Varying a nanobody against a bacterial glutaredoxin domain

The nanobody covers a surface of loops and neighboring helices on a bacterial glutaredoxin domain-containing protein. This surface mixes aromatic and aliphatic side chains with polar groups and stretches of exposed backbone. All structures here are computed rather than measured, and each effect on binding is a judgment drawn from how the predicted interface was rated.

Target sequence: MASTSTERRTSGPAKAGRKHQVLVFSTPTCSWCNREKKYLRERRVPFRDIDVSRDPQAAKDLVRRTGQMGVPVTIIDNGKPIIGFDKPQIDRLLGLGPS

Starting nanobody: EVQLVESGGGVVQPGGSLRLSCAASGFTFSDYGMYWYRQAAGIERELIASIFNTGYTYYVDSVKGRFTISRDNSENTMYLQMNSLRAEDTGLYYCARTKHPATEFFGLFPEFYLYWGQGTLVTVSS

Structure prediction before any mutation:
Amino acid sequence: MASTSTERRTSGPAKAGRKHQVLVFSTPTCSWCNREKKYLRERRVPFRDIDVSRDPQAAKDLVRRTGQMGVPVTIIDNGKPIIGFDKPQIDRLLGLGPS
Amino acid sequence: EVQLVESGGGVVQPGGSLRLSCAASGFTFSDYGMYWYRQAAGIERELIASIFNTGYTYYVDSVKGRFTISRDNSENTMYLQMNSLRAEDTGLYYCARTKHPATEFFGLFPEFYLYWGQGTLVTVSS
């Protein structure tokens, strides 16, 4: 009886219970890093800030993963590193609509 | 092809002035932070000034108040105005950019992780 169970739910506006692991590699003086962190805070996205100027092992790991020494780099749910403040990509991966 | 071409180097007496240019092509110049480095004989390249696409500038202490970095995004050109030059300012001056837009370089090995011009020689001699 396929016809009795085919109705689609309308998706709700909230993504309650959805949590992402968000890592941001940054330095305190990095202008793009501070813009990205401000954006994430405004969107109420929790993140872990990893200061590569004070953590040589994190700096080495970042270079190994990305082949470059620029910040910010954002890793969401252990996915591909997002190199630079790429708001469209961050919004897509976090399910954020227009602000 | 990405290209960075420095010019404006030369020989100048102490206390003199020079203006360096870095002409950029092959990429969207306005999307990148830009850097001036210098290299004296027998020394690794050292950062001297940065200018970001946000307009923010940074100078190392030894050039603050004497050097001014600027950019003209419509001409795809970065500049370094150098005033009150000293013998210690002698060296090969490079412009550089990061590998990716909207990033800032944080590392200790700039030769391997930045994109470089060929350099322009500045000689300050009495």
């Amino acid at each position: 009886m396929a016809s009795t169970s085919t109705e689609r739910r309308t998706s709700g506006p909230a993504k309650a219970g959805r949590k992402h692991q968000v890592l941001v590699f940054s330095t305190p003086t990095c202008s793009w890093c501070n813009r990205e962190k401000k954006y994430l805070r405004e969107r109420r996205v929790p993140f872990r800030d990893i200061d590569v100027s004070r953590d040589p092992q994190a700096a080495k790991d970042l270079v190994r993963r990305t082949g470059q020494m620029g910040v910010p780099v954002t890793i969401i749910d252990n996915g591909k590193p997002i190199i630079g403040f790429d708001k469209p990509q961050i919004d897509r991966l976090l399910g954020l609509g227009p602000s | 092809e990405v290209q960075l071409v420095e010019s404006g180097g030369g020989v100048v007496q102490p206390g003199g002035s020079l203006r360096l240019s870095c002409a950029a092509s092959g990429f969207t110049f306005s999307d990148y932070g830009m850097y001036w480095y210098r290299q004296a004989a027998g020394i690794e390249r050292e950062l001297i000034a940065s200018i970001f696409n946000t307009g923010y500038t940074y100078y190392v202490d030894s050039v603050k108040g004497r050097f001014t970095i600027s950019r003209d995004n419509s001409e795809n050109t970065m500049y370094l105005q150098m005033n009150s030059l000293r013998a210690e300012d002698t060296g090969l001056y490079y412009c550089a950019r990061t590998k990716h837009p909207a990033t800032e370089f944080f590392g200790l090995f700039p030769e391997f992780y930045l994109y470089w011009g060929q350099g322009t020689l500045v000689t300050v001699s009495s």

Residues are numbered sequentially along each chain, not by an antibody scheme. Every replacement is in the nanobody, and each variant is compared with the baseline, the best design up to that point.

The first variant changes T to D at position 103, in CDR3, where the threonine rests against the target's G70, V71 and I83. The replacement is predicted to be very harmful, and the nanobody can no longer be placed with confidence. Aspartate probably suffers from bringing a charge into a largely nonpolar site, where it would shed water without gaining a partner.

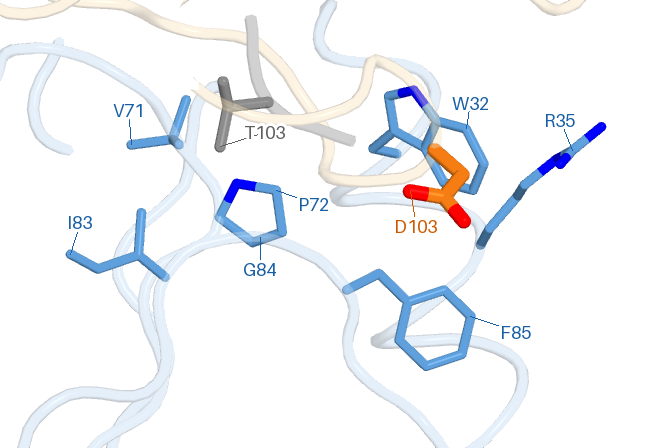
T to D at position 103, overlaid on the baseline pose near target V71, I83 and G84, with the old side chain gray, the new one orange and target residues blue. Throughout, dashed lines are the polar contacts of just the one model drawn; some don't hold up in repeat predictions, and the text doesn't count them.

In CDR2, N53 lies against the target's W32 and hydrogen bonds to it. Changing N to M at position 53 is computed to be unfavorable. No reliable pose emerges, but methionine is longer and lacks the amide, so the loss of a short polar contact is a plausible cause.

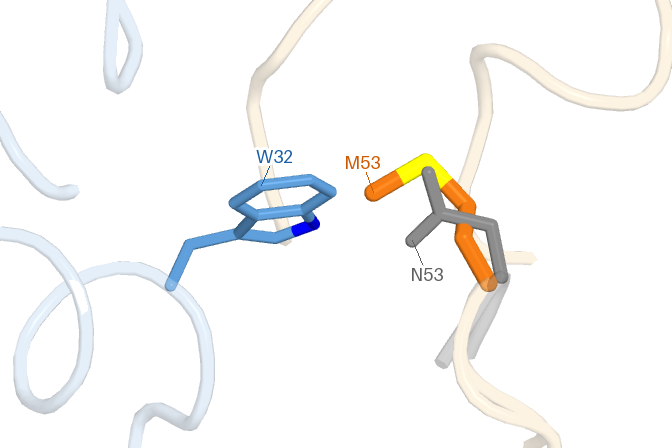
N to M at position 53, overlaid on the baseline pose beside target W32.

Another variant changes T to I at position 103, again at the contact with target G70, V71 and I83. This is computed to be strongly unfavorable, and the binding mode becomes uncertain. Isoleucine keeps threonine's branching but has an ethyl group in place of the hydroxyl. With aspartate also disfavored, the site seems to need threonine's particular size and polarity.

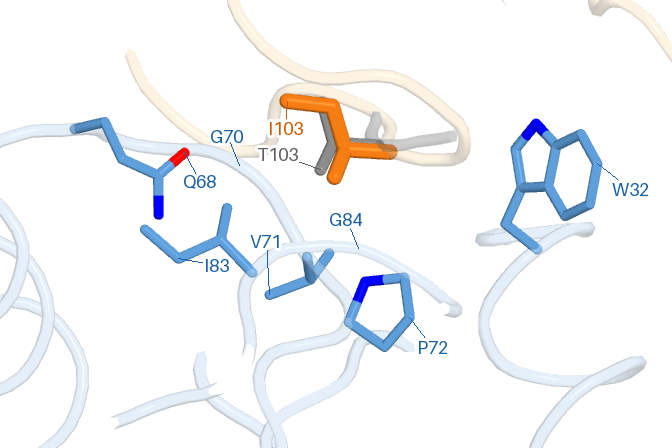
T to I at position 103, among target G70, V71, P72 and I83.

The neighboring A102 touches the target's W32, and its backbone hydrogen bonds to that of target F85. A to M at position 102 is predicted to be helpful. Methionine keeps both interactions and also packs against F85, suggesting that its longer, flexible side chain covers aromatic surface that alanine cannot reach. This variant becomes the baseline.

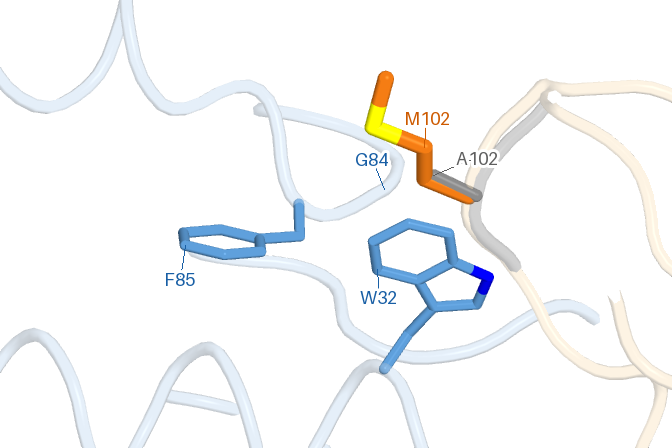
A to M at position 102, with target W32, G84 and F85.

Farther along CDR3, G107 only grazes the target's M69. G to R at position 107 is predicted to be very harmful. The complex has no dependable pose; arginine may be too bulky here, or the loop may need a backbone shape that glycine adopts most easily.

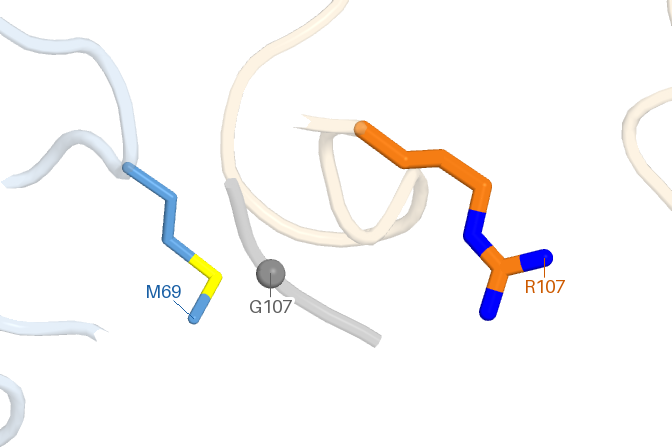
G to R at position 107, overlaid on the baseline pose near target M69.

The next variant pairs M to G at position 102 with T to S at position 103. In the baseline, M102 contacts target W32 and F85, while T103 contacts target G70, V71 and I83. Together the replacements are computed to be strongly unfavorable, leaving the nanobody's placement unresolved. Both remove nonpolar surface, and glycine may loosen the loop, but their separate effects are unknown.

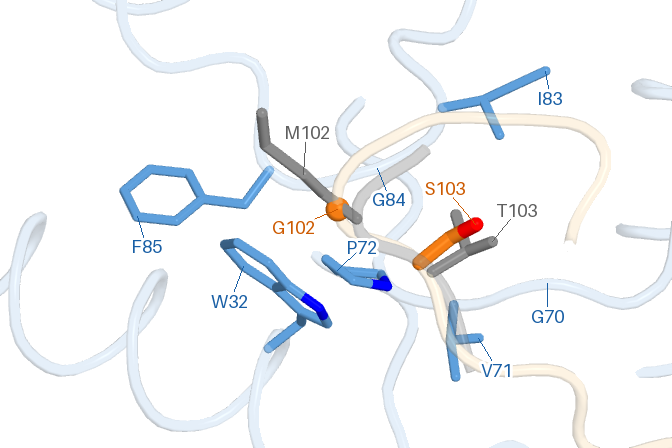
M to G at position 102 and T to S at position 103, with target W32, V71, I83 and F85.

Another pair combines Y to R at position 56, in CDR2, with F to G at position 112, in CDR3. Y56 makes only glancing contact with target S31, and F112 has no consistent partner on the target. The combination is computed to be strongly favorable. R56 hydrogen bonds to the target's S31 and to the backbone of its T29, while G112 still makes no lasting contact. Arginine's reach and hydrogen bond donors offer a likely explanation, although removing the ring at 112 could also help by altering the loop. Neither replacement is tested alone, and both enter the baseline.

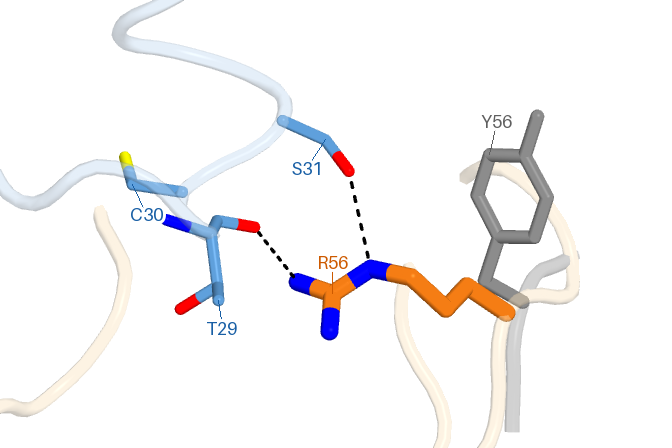
Y to R at position 56, with target T29, C30 and S31.

H to E at position 100 is next combined with T to G at position 103. H100 sits against target Q68 and I83, and T103 against target G70, V71 and I83. This pair is predicted to be very harmful, and it yields no trustworthy pose. A charge beside the target's I83 and a gap where threonine sat could each contribute.

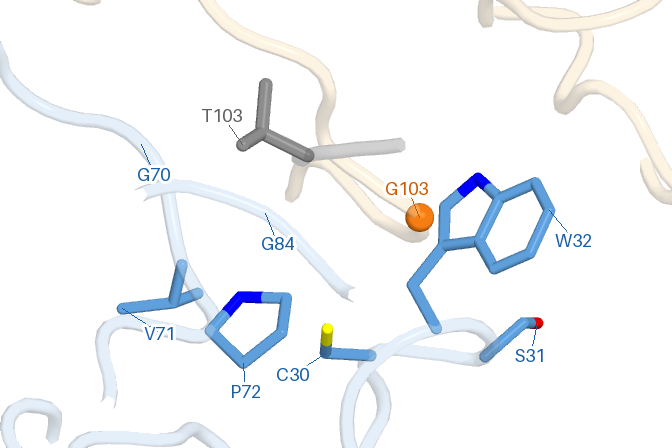
T to G at position 103, overlaid on the baseline pose near target G70, V71 and P72.

The baseline's Y113, in CDR3, spreads across target V63, G67, Q68 and M69. Changing Y to T at position 113 is computed to be strongly unfavorable. Threonine retains only the contact with Q68, apparently too short to cover the patch spanned by the ring. A new hydrogen bond from nanobody E104 to target S31 does not make up the difference.

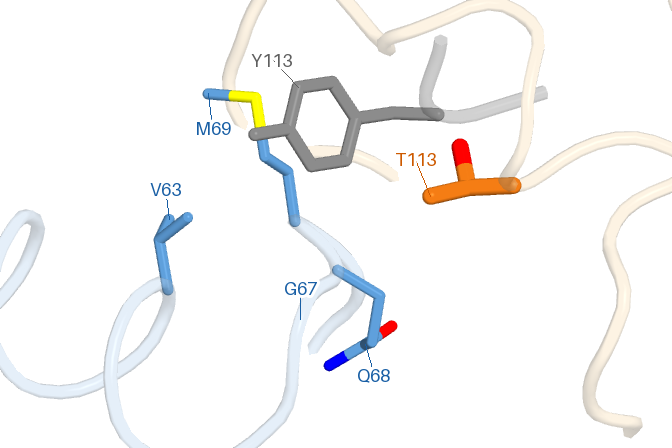
Y to T at position 113, with target V63, G67, Q68 and M69.

H to T at position 100 replaces the ring that lies against target Q68 and I83. On its own, this change is predicted to be very harmful. The resulting pose is too uncertain to read, but a short, branched side chain probably cannot reproduce histidine's flat packing surface.

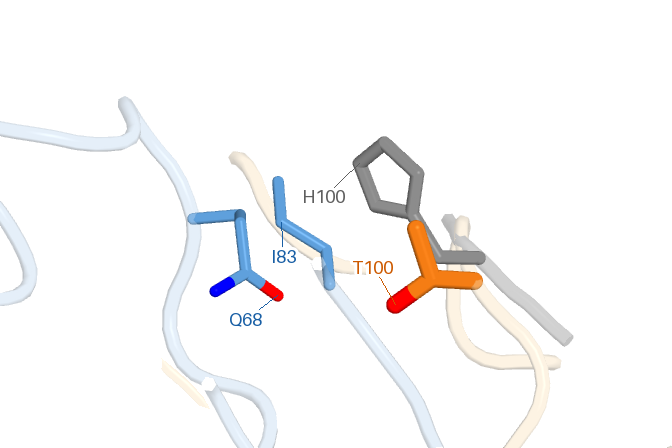
H to T at position 100, overlaid on the baseline pose with target Q68 and I83.

Nanobody E104 touches the target's C30, hydrogen bonds to the backbone of its S31, and pairs backbone to backbone with its V71. E to Y at position 104 is computed to be strongly unfavorable, with no well-defined complex. Backbone NH groups at the start of a helix, where target S31 lies, often welcome a carboxylate. A bulky, neutral tyrosine would likely fit such a site poorly.

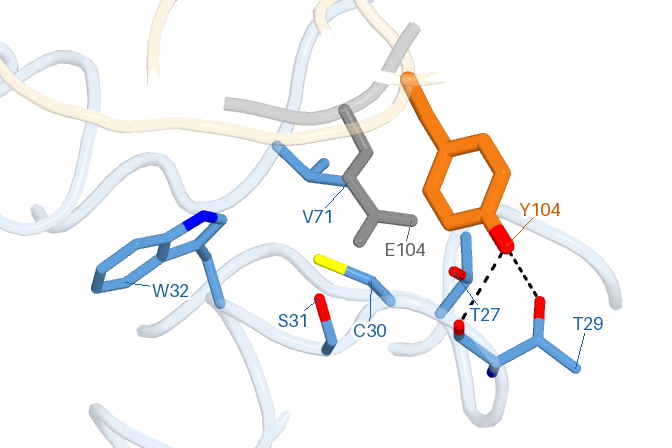
E to Y at position 104, with target C30, S31, W32 and V71.

Returning to the histidine that contacts target Q68 and I83, a variant changes H to Y at position 100. The replacement is predicted to be very harmful, and its contacts cannot be assigned reliably. An aromatic ring alone seems insufficient. Since the smaller threonine is disfavored too, histidine's dimensions and ring nitrogens may both matter.

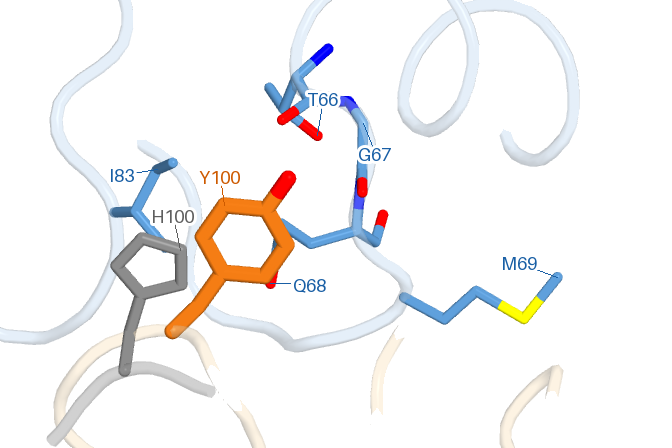
H to Y at position 100, overlaid on the baseline pose near target G67, Q68, M69 and I83.

R to D at position 56 is paired with G to Y at position 107. R56 hydrogen bonds to target T29 and S31, whereas G107 just brushes target M69. The two together are computed to be strongly unfavorable, and no convincing pose results. Aspartate lacks arginine's length and donors, and tyrosine may distort CDR3, so either could be responsible.

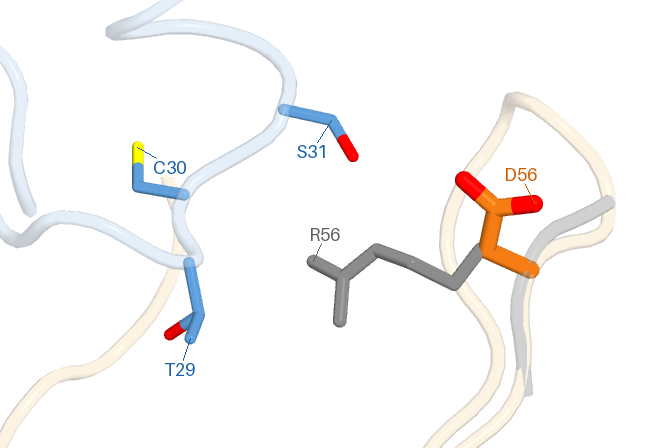
R to D at position 56, with target T29, C30 and S31.

G to S at position 107 adds a small side chain where glycine skims the target's M69. This is predicted to be very harmful. Serine makes no persistent target contact, and nanobody E104 gains a hydrogen bond to target S31, so the contacts do not explain the loss. A need for glycine's backbone freedom would fit all the variants at this position.

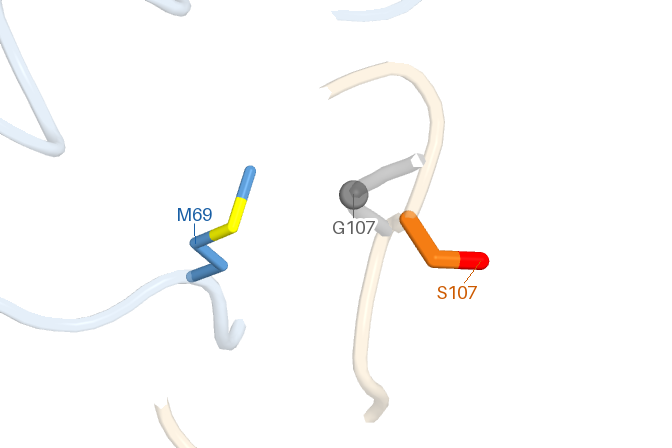
G to S at position 107, beside target M69.

Another variant joins D to E at position 31, in CDR1, with Y to N at position 113. Nanobody D31 scarcely reaches target W32, while Y113 covers target V63, G67, Q68 and M69. The pair is computed to be strongly unfavorable. Neither new residue holds a contact with the target. Loss of the tyrosine's packing would agree with the earlier threonine result, though a contribution from position 31 cannot be excluded.

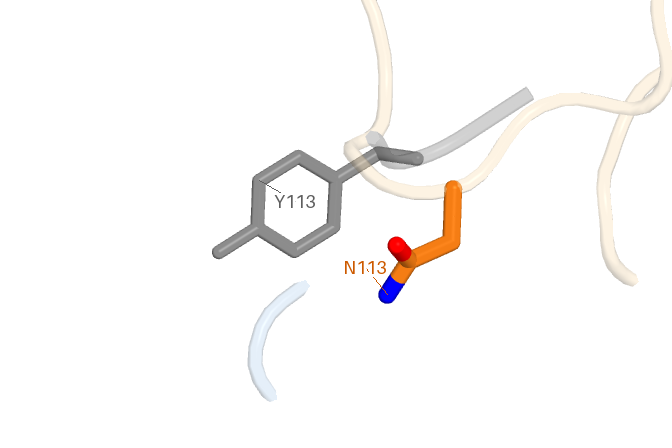
Y to N at position 113, with the baseline nanobody overlaid on the variant's pose and no target residue near enough to draw.

In CDR3, F106 nestles among target V52, A59, L62, M69, G70 and V71, and shares a backbone hydrogen bond with that M69. F to Y at position 106 is predicted to be harmless, with no clear gain. Tyrosine keeps these contacts and adds a hydrogen bond to the backbone of target A59. The new bond may only repay the cost of taking the hydroxyl out of water. The baseline keeps F106.

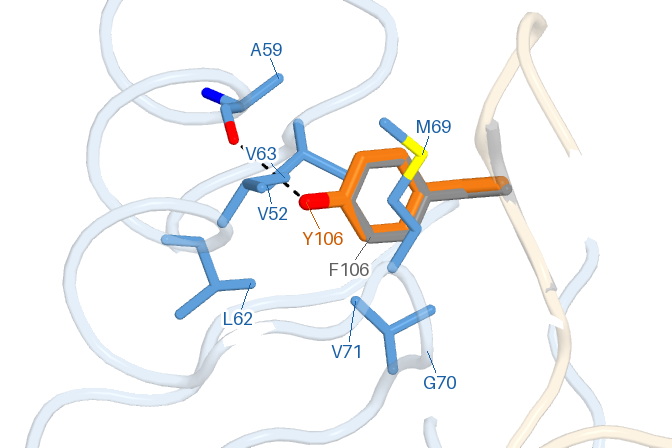
F to Y at position 106, among target V52, A59, L62, M69 and V71.

Back in CDR2, T54 makes only marginal contact with target S31 and R35 in the baseline. T to G at position 54 is computed to be favorable. Glycine has no regular target contact itself, but the adjacent N53 gains a hydrogen bond to target R35, while nanobody Y113 loses its contact with target G67. Extra room or flexibility may let N53 settle into a better position. This replacement joins the baseline.

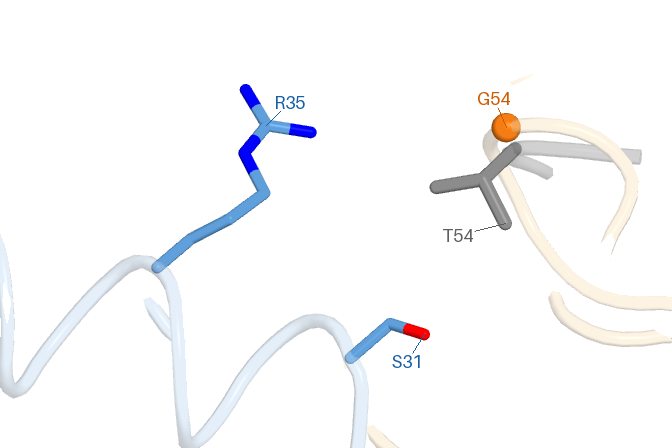
T to G at position 54, with target S31 and R35.

The ring of F105, in CDR3, leans on the target's M69. F to M at position 105 is predicted to be harmful. Methionine only brushes target M69 and G70, suggesting that a flexible chain covers this spot less well than a broad ring. Elsewhere, nanobody R56 loses its hydrogen bond to target S31 as nanobody E104 gains one, and the nanobody's F106 and Y113 pick up contacts with target V63 and G67, respectively. These shifts do not appear to compensate.

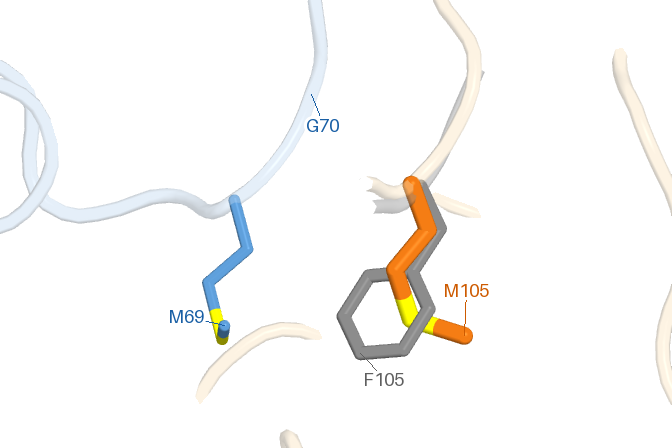
F to M at position 105, with target M69 and G70.

The best design in the series carries T to G at position 54, Y to R at position 56, A to M at position 102 and F to G at position 112. Relative to the start, this set is computed to be strongly favorable, and the interface is predicted with confidence.

Final nanobody: EVQLVESGGGVVQPGGSLRLSCAASGFTFSDYGMYWYRQAAGIERELIASIFNGGRTYYVDSVKGRFTISRDNSENTMYLQMNSLRAEDTGLYYCARTKHPMTEFFGLFPEGYLYWGQGTLVTVSS

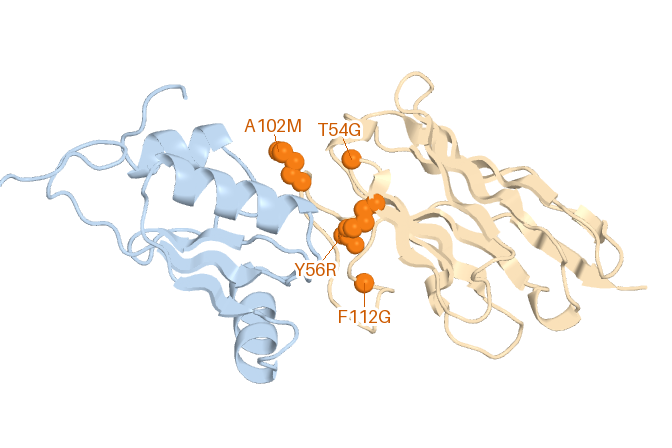
The whole final complex, with the target pale blue, the nanobody pale orange and the side chains that differ from the start as orange spheres.

The predictions favor a binder whose CDR3 carries most of the interface, with positions 102, 104 and 106 pairing with the backbone of target F85, V71 and M69. Along this loop they favor histidine at 100, a long nonpolar methionine at 102 against target W32 and F85, threonine at 103, and glutamate at 104 beside the backbone of target S31. Aromatic rings at 105, 106 and 113 surround the target's M69, with phenylalanine and tyrosine about equally suitable at 106. In CDR2, they favor asparagine at 53 and arginine at 56 for hydrogen bonds to target R35, T29 and S31, along with glycine at 54. The support for arginine comes only in combination with glycine at 112.

The same predictions argue against shrinking the rings at 105 and 113, giving position 107 a side chain, or exchanging the polar groups at 53 and 104 for larger, less polar ones. Positions 100 and 103 are best left as they are, since every variant that alters either is computed to be strongly unfavorable.